The starting design is a nanobody set against a bacterial muconolactone isomerase domain-containing protein. All structures and binding effects here come from computation, not measurement.

Target: MLYLVTTDHFGGPPPPPDQKAGLLATVSATLEMLNGLHADGKIVAGGVPAGQKRHVFIVDAGSNDEVTELVQSLPLWMAHKWEITPLESWAHHLEHTRSM

Starting nanobody: QVQLVESGGGLVQPGGSLRLSCAASGSISSDTIHGWYRQAPGKQRELVAHIFPKGVTVYADSVKGRFTISRDNAKNTVYLQMNSLKPEDTAVYYCNEYRPPRRSDGSYSGGFTESWGQGTQVTVSS

Structure prediction before any mutation:
């Protein structure tokens, strides 16, 4: 099953310079993990929307619990907002549309 | 204010082992990041290892396979197990902590506050 995962940072002013090191370490560790998951085929596609400080990717997972465990394992999950949206296929949606 | 105190440094022969400890004065929370850094004379302080929430670890390439970071939240202690020590590992080792700040509603505001220990000397020499 496919899940769209999107993140966004919490709003407000940027952190002071003396508070950035921990965030940068967290983002770097998360990016390394996302690259590994993409190389392994667990993440089908994804990236950073151009000009933005957020992440968007598609996960192939067997259940809501599996995708939740994956997202919560990322170092960034505590420092960002997360949305997880299950996707149906276009083929399945077309079948439903034809039956109306 | 959190205080961090390192211990376990000393003089060791090449190929030897040491275990560094870092005692935190406050509770280690599930959202706190800990790390070990080192600084040799005349060099910039460099990352050795981080441990993130949920146990994700990151290592500098120079220590991968030789060093292991861990923590015991019940003891409020972070460890660095150092094996196969080399003269190039000679440095002052610092423990640190990054804490995500929270807004009044409990949400994270971005950024991380940081705290550092005083350091412990590790000398690898025959």

Numbering is sequential along each chain, with no antibody scheme. In CDR2, the binder's F52 lies across target A25, T26, A29 and P75, while binder V56 meets target M33 and P75. In CDR3, binder F112 covers target G22 and L23 and shares a backbone hydrogen bond with target Q19. Binder Y108 rests against target F10 and M78, and binder R103 hydrogen-bonds to the backbone of target G11.

Every swap is on the binder. Each mutant is built on, and compared with, the best design so far, and only improvements are carried forward.

## Mutant 1: G111→L

The G111→L mutant is predicted to bind more weakly than the starting design. This CDR3 glycine only grazes target P15, Q19 and L23, and with leucine the binder has no reliable placement. The loop may need glycine's small size or backbone freedom.

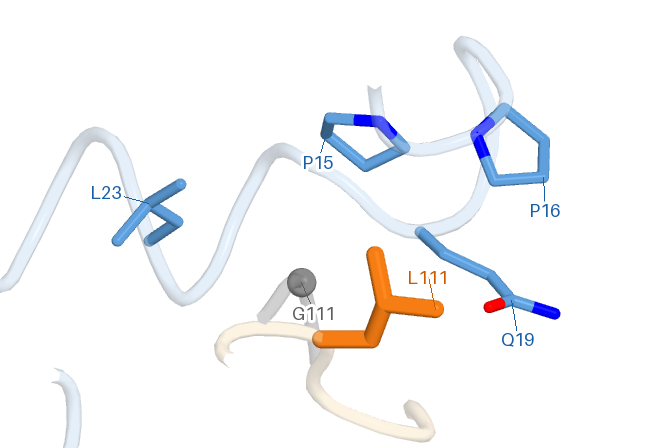
G111→L near target P15, Q19 and L23, with the old side chain gray, the new one orange and target residues blue. The close-ups each come from a single predicted structure, whose polar contacts are dashed; only those that persist from model to model count as bonds in the text.

## Mutant 2: E114→H

The short version for E114→H: much worse predicted binding. The CDR3 glutamate just brushes target D18 and A21, yet histidine leaves the docking uncertain. Such faint contacts do not explain the loss.

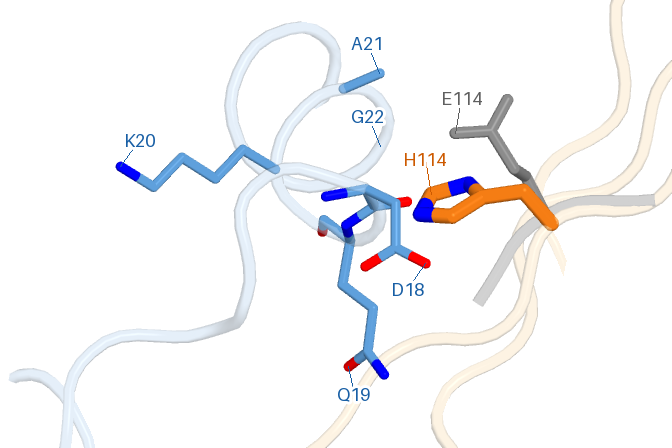
E114→H, laid onto the earlier pose, near target D18 through G22.

## Mutant 3: K54→R and Y108→F

With K54→R and Y108→F, predicted binding strength grows. In CDR2, lysine hardly reaches target Q72, whereas arginine lies against it and hydrogen-bonds to its backbone. In CDR3, phenylalanine keeps target F10 and trades M78 for A79, while binder F112 picks up M78. Dropping a hydroxyl may suit this nonpolar patch, but neither swap can take the credit alone. Both are carried forward.

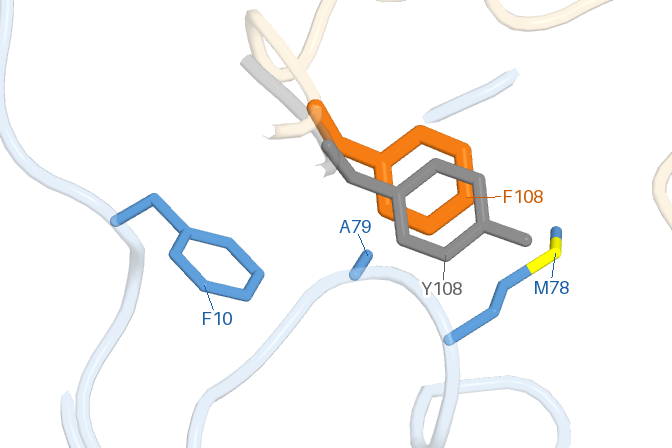
Y108→F beside target F10, M78 and A79.

## Mutant 4: R54→G and F108→Y

Together, R54→G and F108→Y sharply decrease predicted affinity. No dependable pose remains to replace the arginine's hold on target Q72 or the ring's on target F10 and A79. This mutant differs from the starting design only at position 54, which suggests that a side chain there matters.

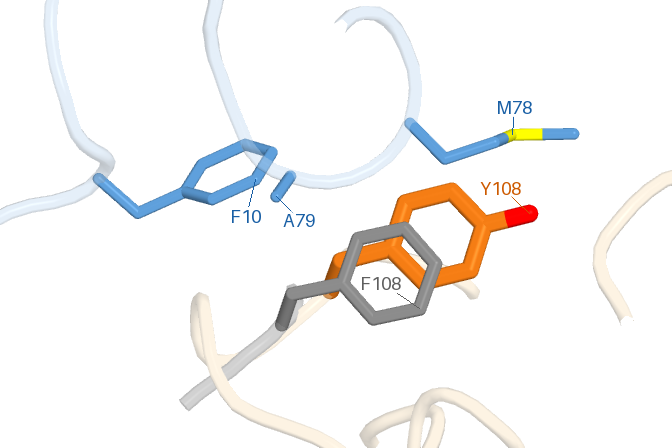
F108→Y beside target F10, M78 and A79.

## Mutant 5: E114→D

The predicted call on E114→D is greatly reduced binding. Unlike the loosely placed glutamate, aspartate touches target Q19 and hydrogen-bonds to the backbone of target K20, A21 and G22. Binder R103 loses its bond to target G11. The contacts do not account for so large a drop: extra hydrogen bonds are no guarantee of a better design.

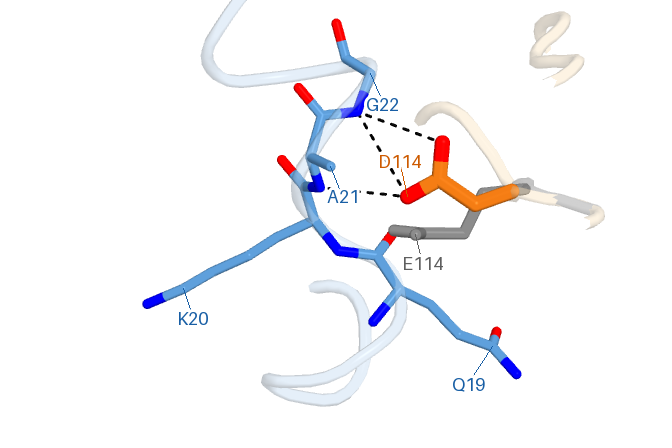
E114→D near target Q19 through G22, with the old binder laid onto the new pose.

## Mutant 6: V56→R

The V56→R mutant is expected to bind more weakly than the best design so far. Valine spans target M33 and P75, but arginine keeps only M33, and a new contact between binder T113 and target Q19 does not compensate. A long, charged side chain probably fits this nonpolar spot poorly.

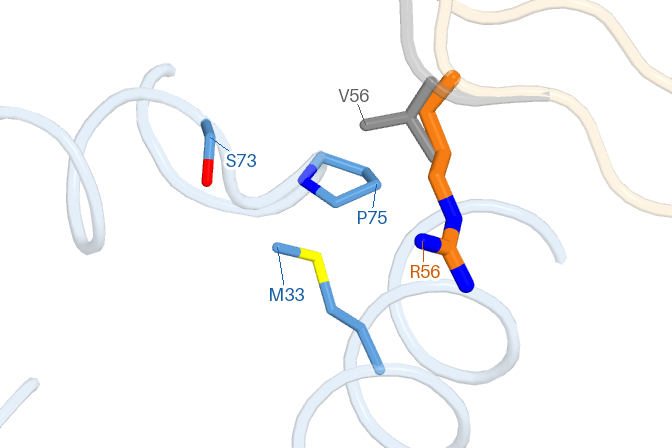
V56→R among target M33, S73 and P75.

## Mutant 7: V56→Q

For V56→Q, the forecast is little or no change. Glutamine gives up target M33, keeps P75, and both touches S73 and hydrogen-bonds to its backbone. Binder R54 adds a bond to the side chain of target Q72. The polar gains seem to balance the lost nonpolar contact, and valine stays.

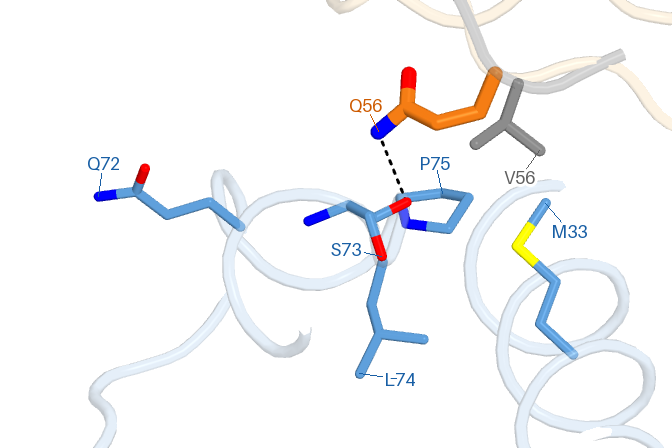
V56→Q near target M33, S73 and P75.

## Mutant 8: I33→R and G110→E

With I33→R and G110→E, computed binding strength shrinks greatly. Beforehand, the CDR1 isoleucine touches target M78 and the CDR3 glycine skims target P15, Q19 and L23. Afterward, the binder cannot be placed with confidence. Both swaps bring charge to largely nonpolar surroundings, so either could be responsible.

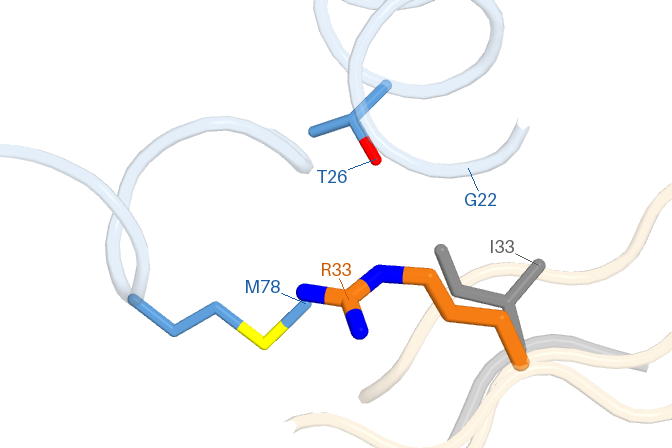
I33→R, laid onto the earlier pose, near target G22, T26 and M78.

## Mutant 9: R54→M and S109→G

The pairing of R54→M and S109→G steeply lowers modelled affinity, and the docking becomes uncertain. Methionine cannot reproduce arginine's hydrogen bond to target Q72. The CDR3 serine scarcely meets target P13, but glycine could loosen the loop, so the cause is unresolved.

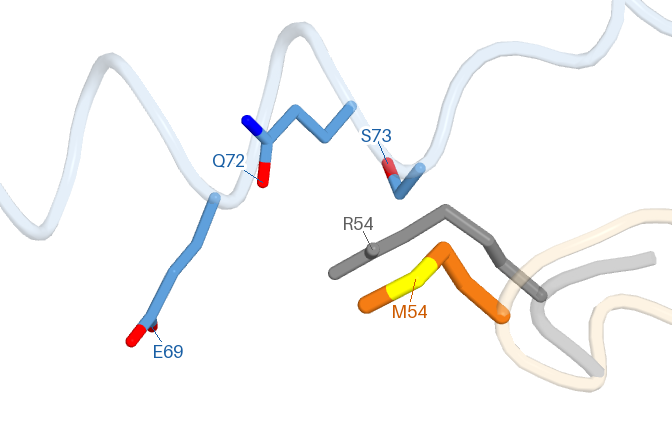
R54→M near target E69, Q72 and S73.

## Mutant 10: P53→I and R103→Y

For P53→I with R103→Y, the prediction is strongly reduced binding. In CDR2, isoleucine meets target P75 and W77, where proline met M78. Tyrosine replaces the arginine's bond to target G11 with contacts to target F10 and K81. The whole binder shifts, gaining some contacts but pulling its V56 off target P75 and its V58 off target A29. That disturbance may outweigh the gains.

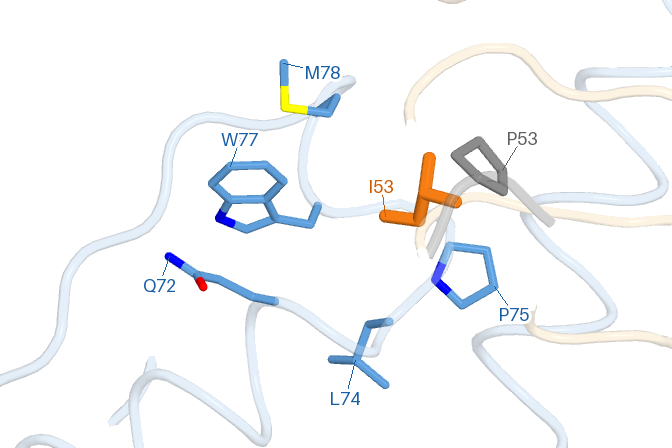
P53→I near target P75, W77 and M78.

## Mutant 11: S109→R and G110→K

The mutant carrying S109→R and G110→K is predicted to bind less well than the best design so far. Arginine finds no stable partner, while lysine reaches target P15 and hydrogen-bonds to the backbone of target G11 and G12. Binder R103 loses target G11, binder F108 loses target F10, and binder V56 loses target P75. The new bonds appear to come at the expense of existing contacts.

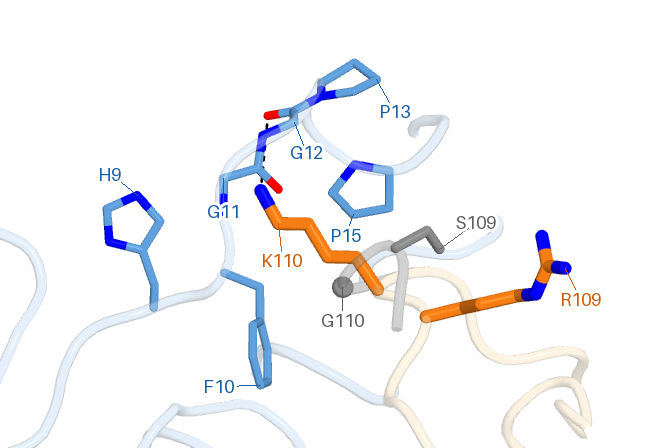
G110→K and S109→R near target F10 through P13 and P15.

## Mutant 12: P53→R

In brief, the P53→R mutant is expected to bind better. Arginine leaves proline's partner, target M78, to lie along target P75 and W77 and hydrogen-bond to the backbone of target Q72. Binder R54 switches from that backbone to the Q72 side chain and touches target S73, while binder I33 gains target G22. Arginine probably suits this spot because its stalk covers nonpolar rings while its tip reaches a carbonyl. The swap is kept.

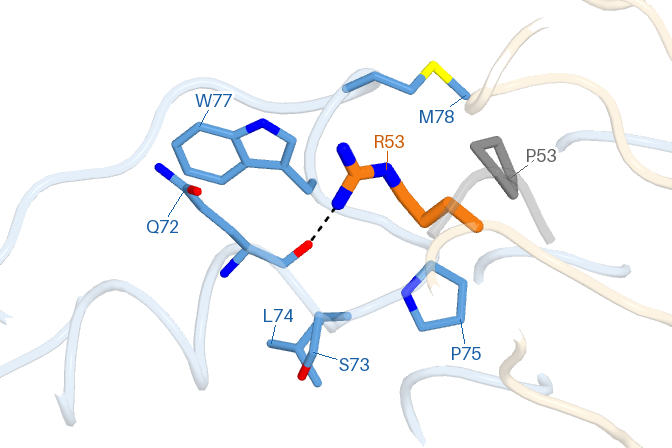
P53→R near target Q72, P75, W77 and M78.

## Mutant 13: P101→I

With P101→I, predicted binding strength grows. This CDR3 proline has no lasting target contact, whereas isoleucine leans on target Q19, and binder F108 gains target L23. The branched side chain may fill unused space, or removing proline may let the loop settle. This swap also carries forward.

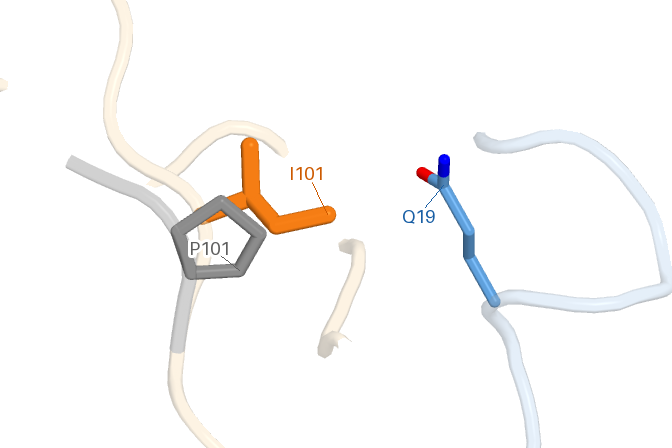
P101→I beside target Q19.

## Mutant 14: R103→I and G111→D

Combined, R103→I and G111→D greatly decrease expected affinity. Isoleucine cannot keep the hydrogen bond to target G11 and finds no steady substitute. Aspartate presses on target P15 and Q19, which glycine only grazed. Binder I101 and the backbone of binder F112 both lose target Q19. Crowding at 111 would fit the earlier leucine result, though the two swaps are not separated.

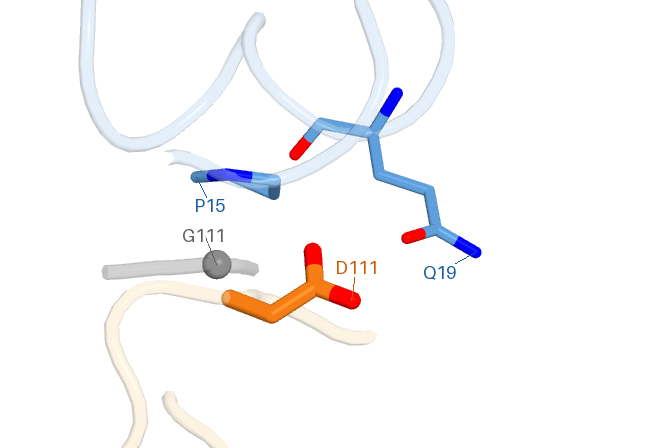
G111→D beside target P15 and Q19.

## Mutant 15: F52→V

The computed verdict on F52→V is reduced binding. Valine keeps target A29 and P75 but loses A25 and T26. Binder H50 picks up target A25 and binder V58 reaches target E32, yet binder R54, R103 and S107 lose interactions with target Q72, G11 and F10, respectively. The broad ring seems to help seat the whole binder.

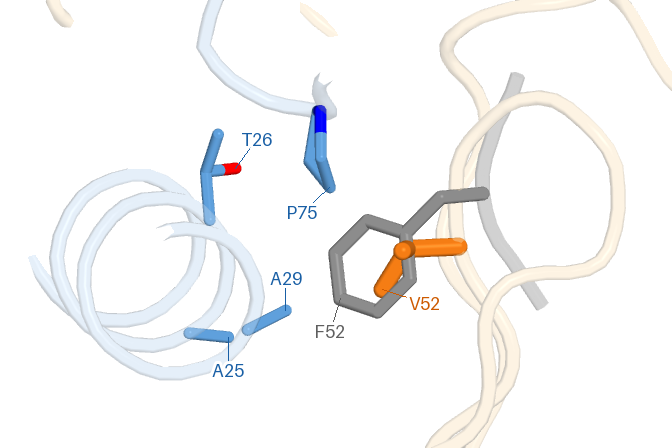
F52→V against target A25, T26, A29 and P75.

## Mutant 16: I33→V

The I33→V mutant is predicted to bind on par with the best design so far. Isoleucine touches target G22, while the shorter valine merely brushes target T26. The G22 contact apparently contributes little, and isoleucine stays.

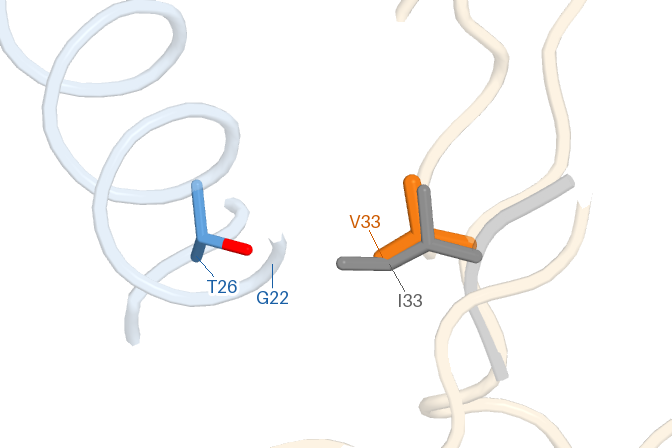
I33→V near target G22 and T26.

## Mutant 17: F112→V

The short version for F112→V: far worse predicted binding. Phenylalanine covers target G22 and L23 while its backbone bonds to target Q19, and with valine no convincing pose emerges. Glycine leaves an open patch on the target helix, which a flat ring can plausibly cover better than valine.

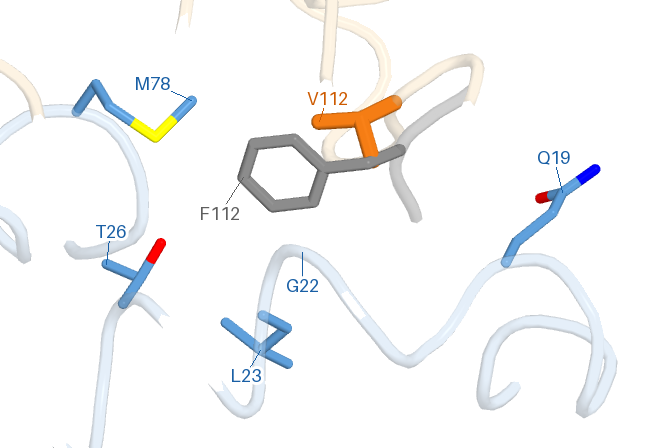
F112→V, laid onto the earlier pose, near target Q19, G22 and L23.

## Mutant 18: G110→V

With G110→V, modelled binding strength shrinks. Valine makes firmer contact with target P15 and L23 than glycine does. However, binder P100 loses target M78, binder R103 loses target G11, and binder S107 loses target F10. The added bulk probably pushes the rest of CDR3 out of position.

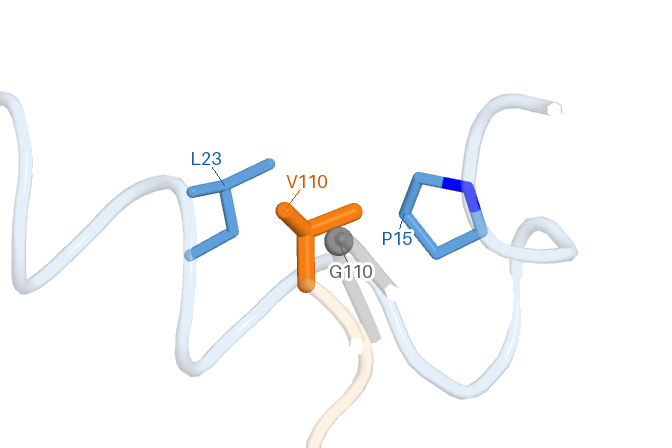
G110→V beside target P15 and L23.

## Mutant 19: F108→W

The F108→W swap decreases predicted affinity. Tryptophan retains target L23, M78 and A79 but loses F10, as does binder S107. The larger ring seems a poorer fit for this nonpolar cluster.

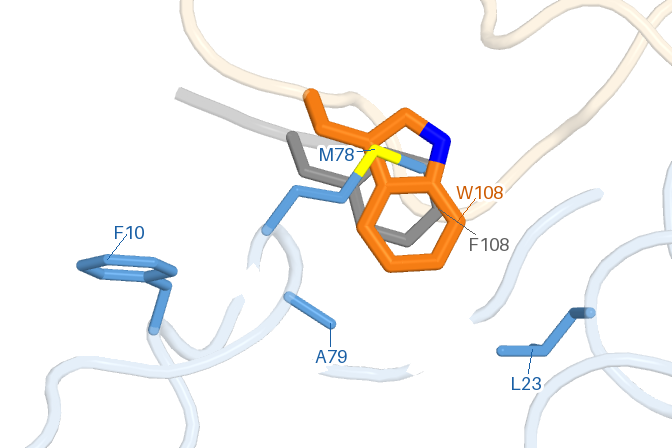
F108→W among target F10, L23, M78 and A79.

## What the target wants

The best design overall is mutant 13, which carries P53→R, K54→R, P101→I and Y108→F. It is predicted to bind far better than the start, and its confidently modelled interface includes a salt bridge from binder R54 to target E69.

Final nanobody: QVQLVESGGGLVQPGGSLRLSCAASGSISSDTIHGWYRQAPGKQRELVAHIFRRGVTVYADSVKGRFTISRDNAKNTVYLQMNSLKPEDTAVYYCNEYRPIRRSDGSFSGGFTESWGQGTQVTVSS

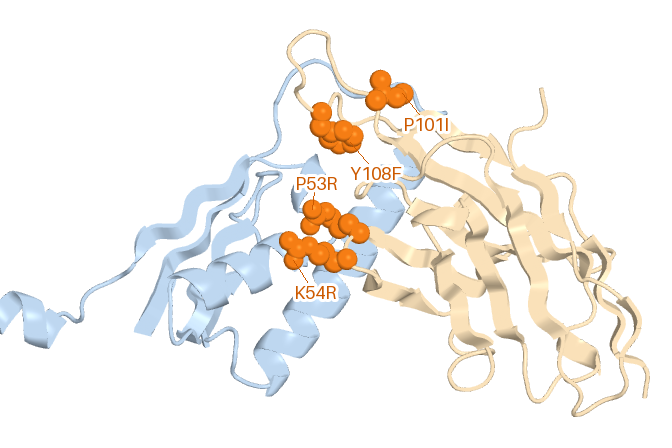
The final complex, with the target pale blue, the binder pale orange and side chains that differ from the start as orange spheres.

The predictions favor a core of binder phenylalanines: F52 over target A25, T26, A29 and P75, F112 over target G22 and L23, and F108 among target F10, L23, M78 and A79. Around that core, they favor binder arginines at 53 and 54 facing the target's Q72 region, and isoleucine at 101 against target Q19. Binder R103 and its bond to target G11 look worth keeping, though that residue is never swapped alone.

There is some latitude at binder position 33, which accepts valine, and at 56, which accepts glutamine but fares worse with arginine. The predictions argue against shrinking binder F52 or F112 to valine, enlarging F108 to tryptophan, replacing E114, or adding bulk at G110 and G111, where new contacts tend to cost established ones.